Interviewer: We have a 66-residue minibinder against an SH3b domain-containing protein from Streptomyces.

Target: MRTPARLVALTSAALLTTGGATLAVAPTASAVSMPSKCQYAWNTPHYAKTTAVVNLRTGPSTSYSSKGNLSKRTRFTHYCIAYPHGKNWAWGKVTSGPNKGKRGWVYYKYLTL

Starting design: SELEEIFASIDDVKKYKTKKDKKKYLDSLYDRAMKYVKNNPILSSEQIKMIHKIMKKITSEEEKLD

Co-folded model of the target and the binder:
């Protein structure tokens, strides 16, 4: 059996202190578990759409596997970014189309508001 | 505004001679934009639009250096 952090009830101030609380983290961004490759997490979700057919990737470069293709004008809500080799990638959740609900990385060039 | 100045400055990448210097300049503009975001945790919808434009354009310019 794993030891899941089961932090559904993490909303209270008791979640974060130095040296005291069970959880030493800020609030409820945990509703979306962010990957370790995030370099900057947005304070609020950022809503975007794809401008071309793009890969939804497992990581922030073309060397990572694709989870599938997103059609042009697919809605994508992103929560963090990474900037490897000067190229911006957004991590988030697909919110429209056949891939709705899937999470992954999209090359920022192909996102618009 | 700061974000508008950063966006306008992206075209100045053309003033640099080498790919290395161009990349350094673009990376510095990216860092400047991210510093603004970190220092301003509540952003208006207009600021979010400008940040989006900045990031998209910097990424596009970085791609030209490949």
């Amino acid at each position: 059996m794993r030891t899941p952090a089961r932090l559904v009830a993490l909303t209270s101030a008791a979640l974060l202190t130095t040296g005291g609380a069970t959880l030493a983290v800020a609030p409820t961004a945990s509703a979306v578990s962010m990957p370790s490759k995030c370099q900057y997490a947005w304070n609020t979700p950022h809503y975007a759409k794809t401008t071309a057919v793009v890969n939804l990737r497992t990581g922030p470069s073309t060397s990572y596997s694709s989870k599938g293709n997103l059609s042009k004008r697919t809605r994508f809500t992103h929560y963090c970014i990474a900037y490897p080799h000067g190229k911006n990638w957004a991590w988030g959740k697909v919110t429209s189309g056949p891939n709705k609900g899937k999470r992954g990385w999209v090359y920022y060039k192909y996102l618009t508001l | 505004s700061e974000l508008e100045e950063i966006f306008a400055s992206i075209d100045d990448v053309k003033k640099y001679k080498t790919k290395k210097d161009k990349k350094k300049y673009l990376d510095s503009l990216y860092d400047r934009a991210m510093k603004y975001v970190k220092n301003n945790p509540i952003l208006s919808s207009e600021q979010i639009k400008m940040i989006h434009k900045i990031m998209k354009k910097i990424t596009s310019e970085e791609e030209k250096l490949d």

How does the binder sit?

Designer: Its second helix lies against the target's Tyr40, Trp42, Ile81 and Tyr83. Its third helix shares part of that hydrophobic surface and extends over the target's Tyr107 to Leu113, while acidic residues near the binder's end pair with target Lys87 and Lys109. All the structures and binding outcomes here are computational estimates, with no measurement behind them.

Interviewer: With that as the working design, what does D27Y/Y30A do?

Designer: Binder Asp27 only grazes target Tyr83 and Gly86, whereas binder Tyr30 rests against Tyr83 and hydrogen-bonds to target Asn88. Predicted affinity decreases sharply, and the mutant has no reliable placement. Losing the ring and its hydrogen bond may matter, but so may the added bulk at 27.

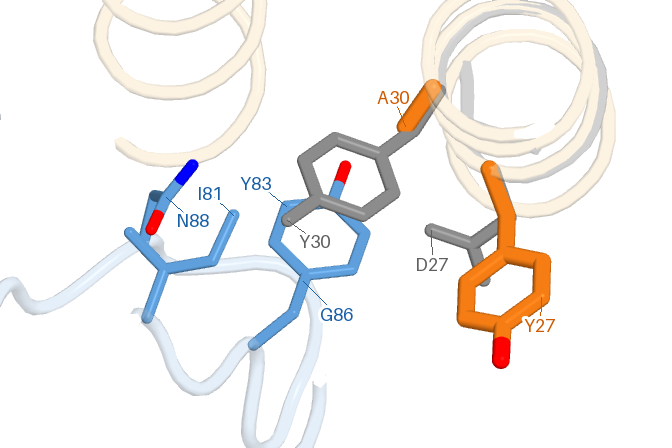
D27Y/Y30A is overlaid on the working design's pose, with old side chains gray, new ones orange, and target Ile81, Tyr83, Gly86 and Asn88 blue. The close-ups each come from a single predicted structure, whose polar contacts are dashed; some don't hold up in repeat predictions, and the text doesn't count them.

Interviewer: What about K38L/E63V?

Designer: Binder Lys38 touches target Tyr40, and binder Glu63 meets target Tyr107 and forms a salt bridge with Lys109. The pair is predicted to be very damaging, leaving the binding geometry uncertain. Valine cannot keep that salt bridge, a plausible cost, though the substitutions aren't separated.

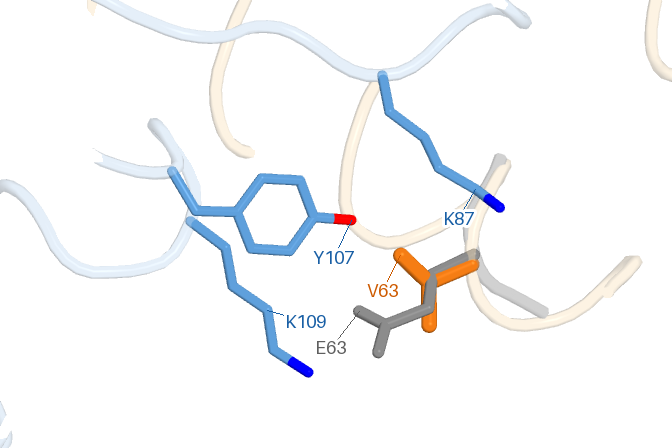
E63V is superimposed on the working design's pose near target Lys87, Tyr107 and Lys109.

Interviewer: And M34Y?

Designer: The binder's Met34 nestles against target Tyr40 and Ile81. With tyrosine, predicted affinity decreases greatly, and no dependable complex emerges. A rigid ring may not fit where a flexible chain does.

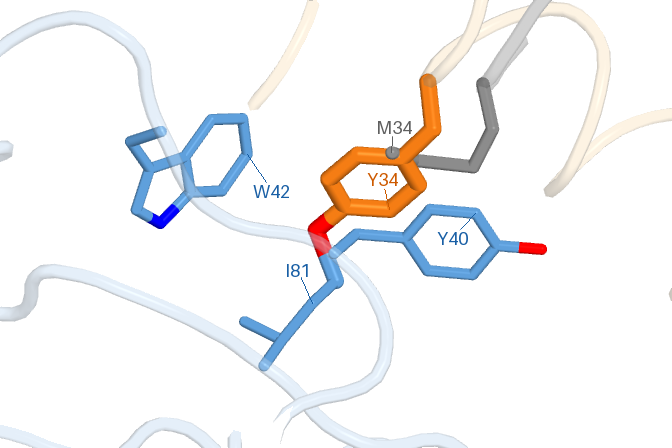
M34Y appears with target Tyr40, Trp42 and Ile81.

Interviewer: How does K23Q fare?

Designer: Binder Lys23 makes only glancing contact with target His85 and Gly86. The substitution is predicted to be severely damaging, and the mutant cannot be positioned with confidence. Such faint contacts don't explain so large an effect.

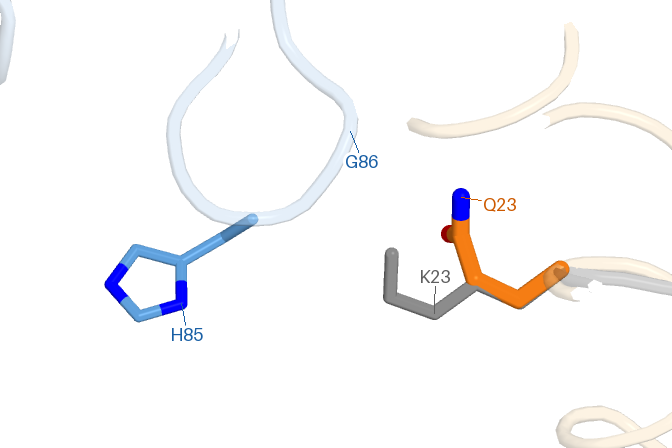
K23Q is laid onto the working design's pose beside target His85 and Gly86.

Interviewer: What happens with M34L?

Designer: This again replaces the methionine lying against target Tyr40 and Ile81. Predicted affinity decreases steeply, with no trustworthy arrangement to inspect. Since leucine fares as poorly as tyrosine, the site seems to need methionine's slender, unbranched shape as well as its hydrophobicity.

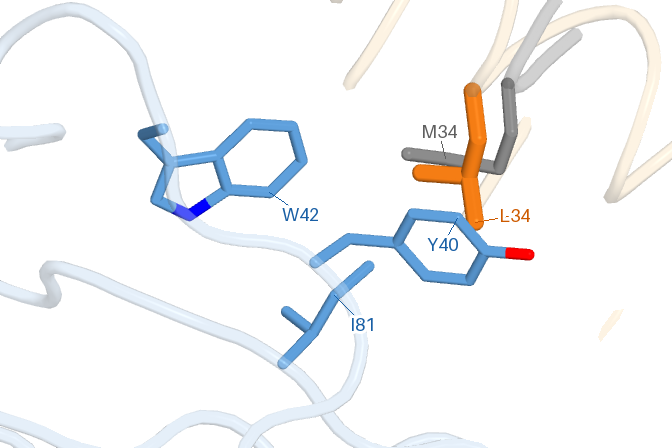
M34L is shown among target Tyr40, Trp42 and Ile81.

Interviewer: And H52A, on the third helix?

Designer: Binder His52 contacts target Tyr108, Leu111, Thr112 and Leu113, hydrogen-bonding to Tyr108 and the backbone of Leu111. Alanine is predicted to be damaging, and its placement is unresolved. A methyl group probably covers too little of this patch.

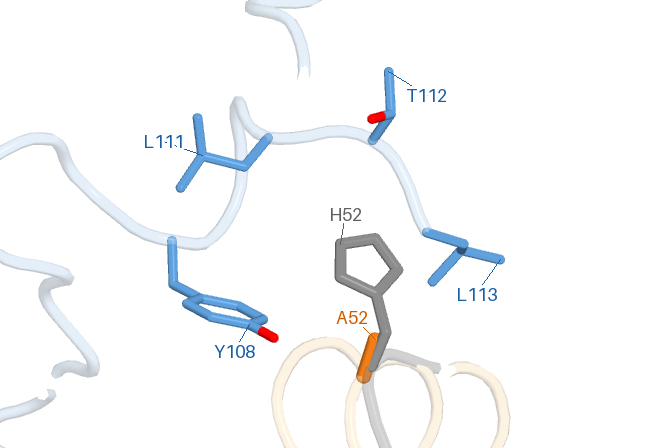
H52A faces target Tyr108, Leu111, Thr112 and Leu113.

Interviewer: What does H52Y/E63I give?

Designer: It replaces that same histidine, along with the glutamate paired with target Lys109. There is a large decrease in predicted affinity and no convincing bound model. Crowding by tyrosine, loss of the charge pair, or both could be responsible.

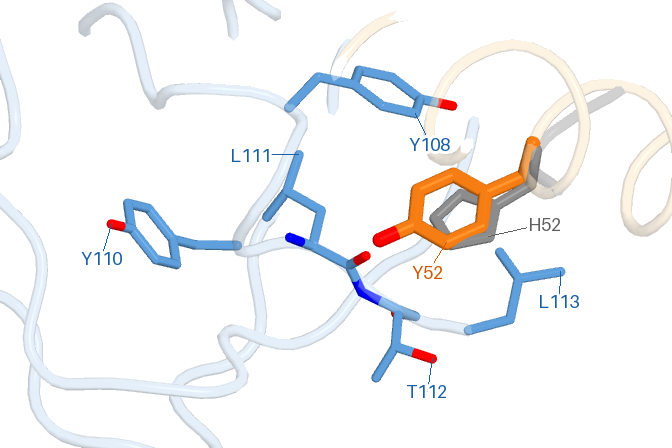
H52Y is overlaid on the working design's pose by target Tyr108 and Tyr110 through Leu113.

Interviewer: How about H52V?

Designer: Again the histidine's hydrogen bonds to target Tyr108 and Leu111 are at stake. Valine is predicted to be tolerated, with little change, so the working design stays. It touches target Tyr108 and Leu113. Elsewhere, binder Asp27 and Asp31 gain hydrogen bonds to target Tyr83 and Tyr40, while binder Thr59 loses its bond to target Asn88. Set beside alanine, this suggests that enough nonpolar contact, with some resettling, can stand in for histidine's bonds.

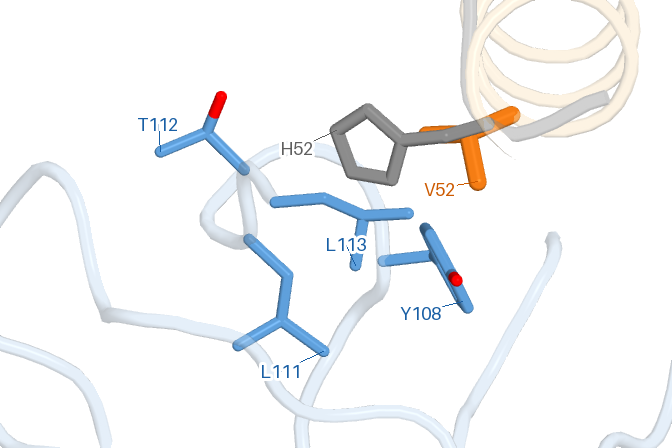
H52V is drawn with target Tyr108, Leu111, Thr112 and Leu113.

Interviewer: And K23Y/Y30W?

Designer: Binder Lys23 skims target His85 and Gly86, and binder Tyr30 engages target Tyr83 and Asn88. This mutant is predicted to be highly damaging, and how it would dock is unclear. Tryptophan may be too large, but K23Q shows that replacing the lysine alone can be costly.

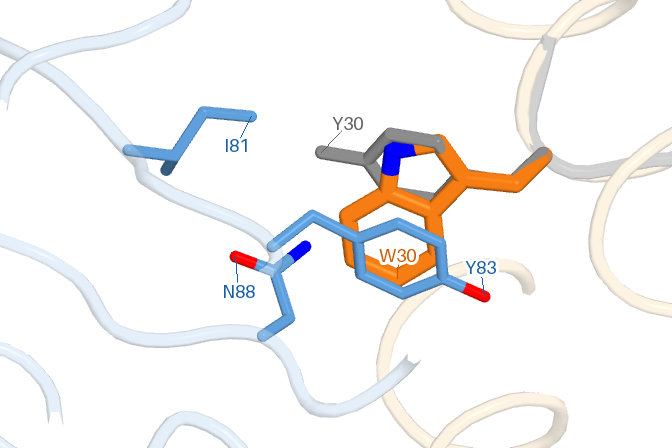
Y30W is placed on the working design's pose near target Ile81, Tyr83 and Asn88.

Interviewer: What about M55L?

Designer: Binder Met55 sits among target Trp42, Ile81 and Tyr108. Predicted affinity increases greatly, and this becomes the working design. Leucine keeps both aromatic neighbours but leaves Ile81. Meanwhile binder Asp27 gains a hydrogen bond to target Tyr83, and binder Ile48 reaches target His46. The shorter, less flexible side chain may let the helices settle more snugly.

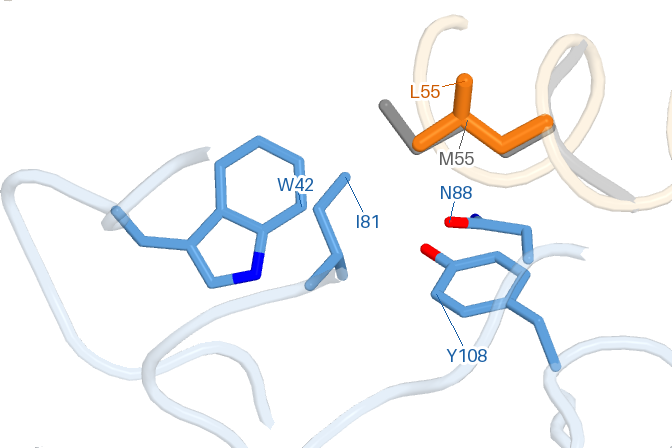
M55L is shown with target Trp42, Ile81, Asn88 and Tyr108.

Interviewer: With that leucine carried forward, what does K38S/E62N do?

Designer: Binder Lys38 now has no consistent partner, while binder Glu62 hydrogen-bonds to target Tyr83 and touches Gly86. Predicted affinity is essentially unchanged, and the pair isn't kept. The serine also finds no steady contact, and the asparagine bonds to the backbone of target Gly86. One polar contact apparently substitutes for another.

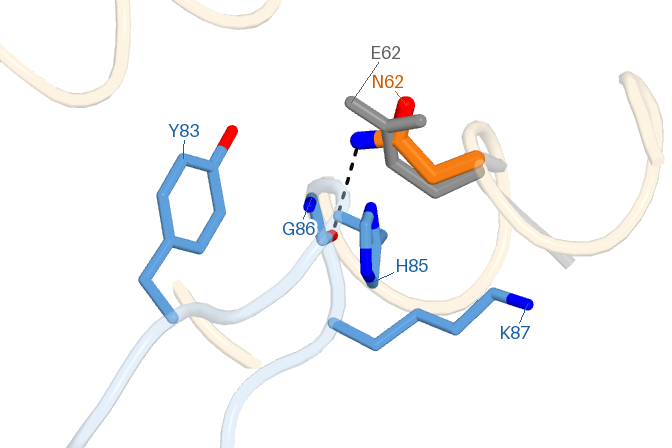
E62N appears beside target Tyr83, His85, Gly86 and Lys87.

Interviewer: And Y30Q/K38S?

Designer: In the working design, Tyr30 touches target Tyr40 and Tyr83 and bonds to Asn88, while binder Lys38 remains unengaged. The pair is predicted to be advantageous, and both substitutions join the working design. Glutamine preserves the Tyr83 contact and the Asn88 bond. Serine now meets target Tyr40, with a hydrogen bond involving the backbone. Binder Met34 gains contact with target Tyr83, although binder Ile58 loses it. A slimmer residue at 30 may let the second helix reseat, but neither substitution appears alone, so the credit can't be divided.

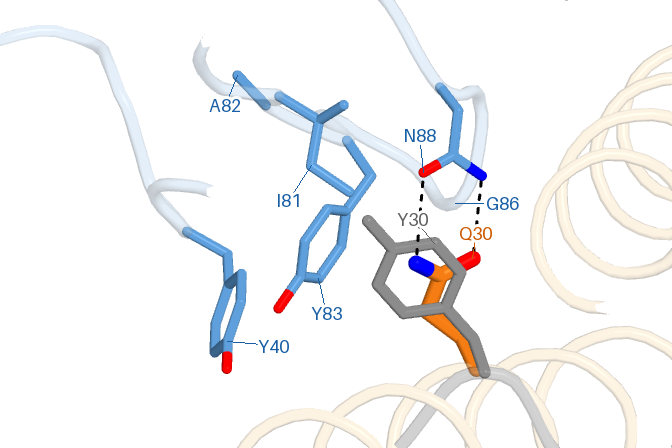
Y30Q is pictured with target Tyr40, Ile81, Tyr83 and Asn88.

Interviewer: What does Q30N do from there?

Designer: Binder Gln30 lies against target Tyr83 and bonds to Asn88. Predicted affinity decreases with asparagine. Both contacts survive, but binder Ser38 loses its backbone bond with target Tyr40, and binder Lys23 approaches the like-charged target Lys87. Perhaps the shorter side chain keeps its bond only by shifting the helix.

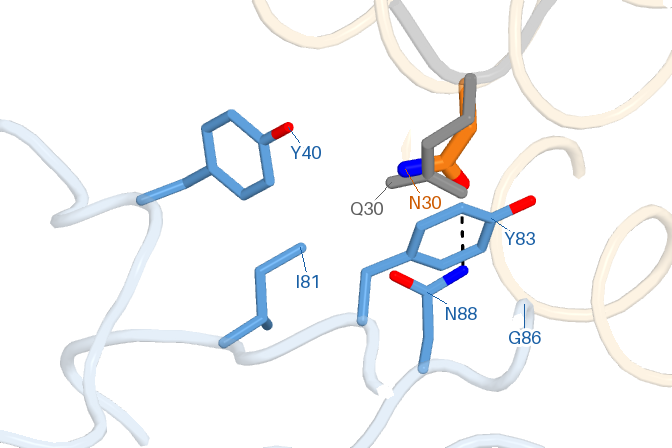
Q30N is seen near target Tyr40, Ile81, Tyr83 and Asn88.

Interviewer: How does K49F fare?

Designer: Binder Lys49 leans on target Leu113. Phenylalanine is predicted to be tolerated, without a gain, so lysine stays. The ring touches the same leucine and nothing else changes, suggesting that the charge matters little here.

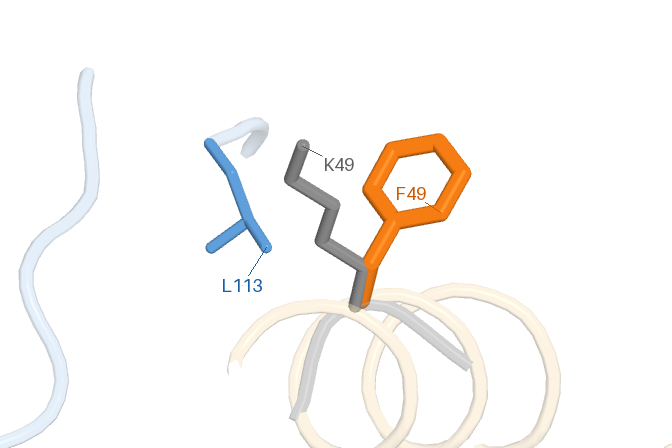
K49F is shown next to target Leu113.

Interviewer: And Q30V/I48F?

Designer: Binder Gln30 meets target Tyr83 and Asn88, and binder Ile48 touches target His46. Predicted affinity decreases substantially. Valine still contacts Tyr83 but cannot bond to Asn88, while phenylalanine stays on His46. Binder Val37 and Ser38 lose packing against target Tyr40. The missing hydrogen bond is a likely contributor, though the larger ring could also displace the binder.

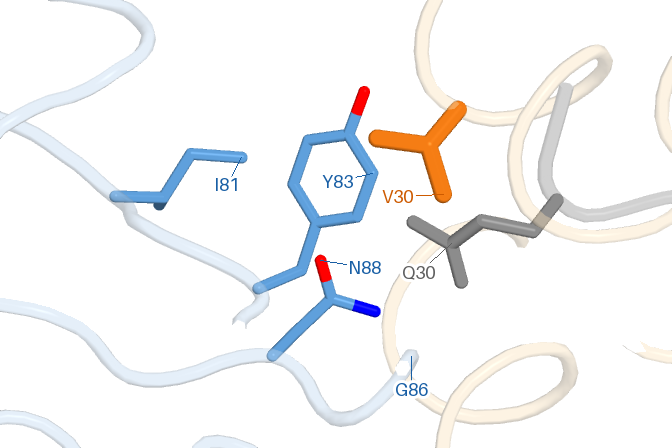
Q30V is drawn alongside target Ile81, Tyr83, Gly86 and Asn88.

Interviewer: What about V37W/H52W?

Designer: Binder Val37 fits against target Tyr40 and Trp42, and binder His52 covers target Tyr108 and Leu111 through Leu113. The combination is predicted to be strongly damaging. The tryptophan at 37 trades target Tyr40 for His46. The one at 52 extends to target Ala48 and His78 but lacks the bond to the Leu111 backbone. Binder Met34 also loses target Trp42 and Tyr83, so either ring may be prying the central surfaces apart.

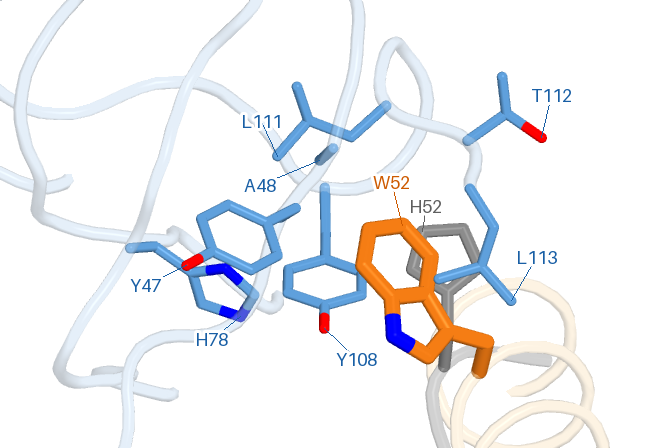
H52W appears with target Ala48, His78, Tyr108 and Leu111 through Leu113.

Interviewer: Which design comes out best overall?

Designer: The one carrying Y30Q/K38S/M55L, whose predicted affinity is far above the start's and whose interface is modelled with confidence.

Its sequence: SELEEIFASIDDVKKYKTKKDKKKYLDSLQDRAMKYVSNNPILSSEQIKMIHKILKKITSEEEKLD

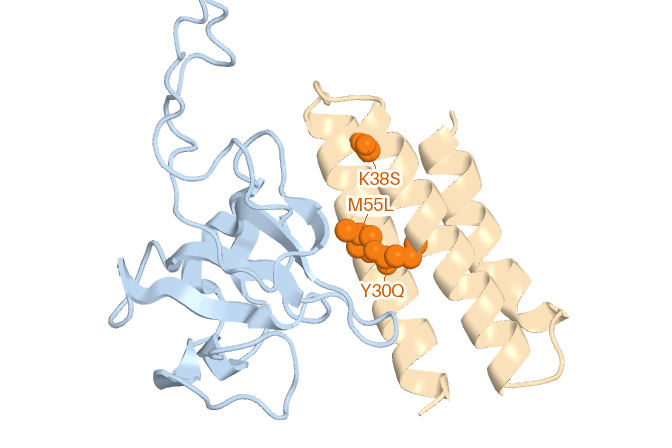
The whole complex shows the target in pale blue and the binder in pale orange, with the Y30Q/K38S/M55L side chains as orange spheres.

Interviewer: So what does this target want from a binder?

Designer: The predictions favor moderately sized hydrophobic side chains against its aromatic surface. On the binder, that means Leu55 against target Trp42 and Tyr108, and Met34 and Val37 against target Tyr40 and Trp42. Shape matters site by site, since leucine is preferred to methionine at 55 and the reverse holds at 34.

Around that core, they favor glutamine at binder position 30, reaching target Asn88, together with serine at 38. Position 52 suits histidine, or valine in the starting background, while 49 and 62 appear more forgiving. Binder Glu63 and Asp66 complement target Lys109 and Lys87, though neither salt bridge is assessed alone.

The predictions argue against trimming binder position 52 to alanine, shortening Gln30 or replacing Lys23. With less certainty, because the evidence comes from paired substitutions, they also discourage hydrophobic residues at 63 and oversized rings at 30, 37 and 52.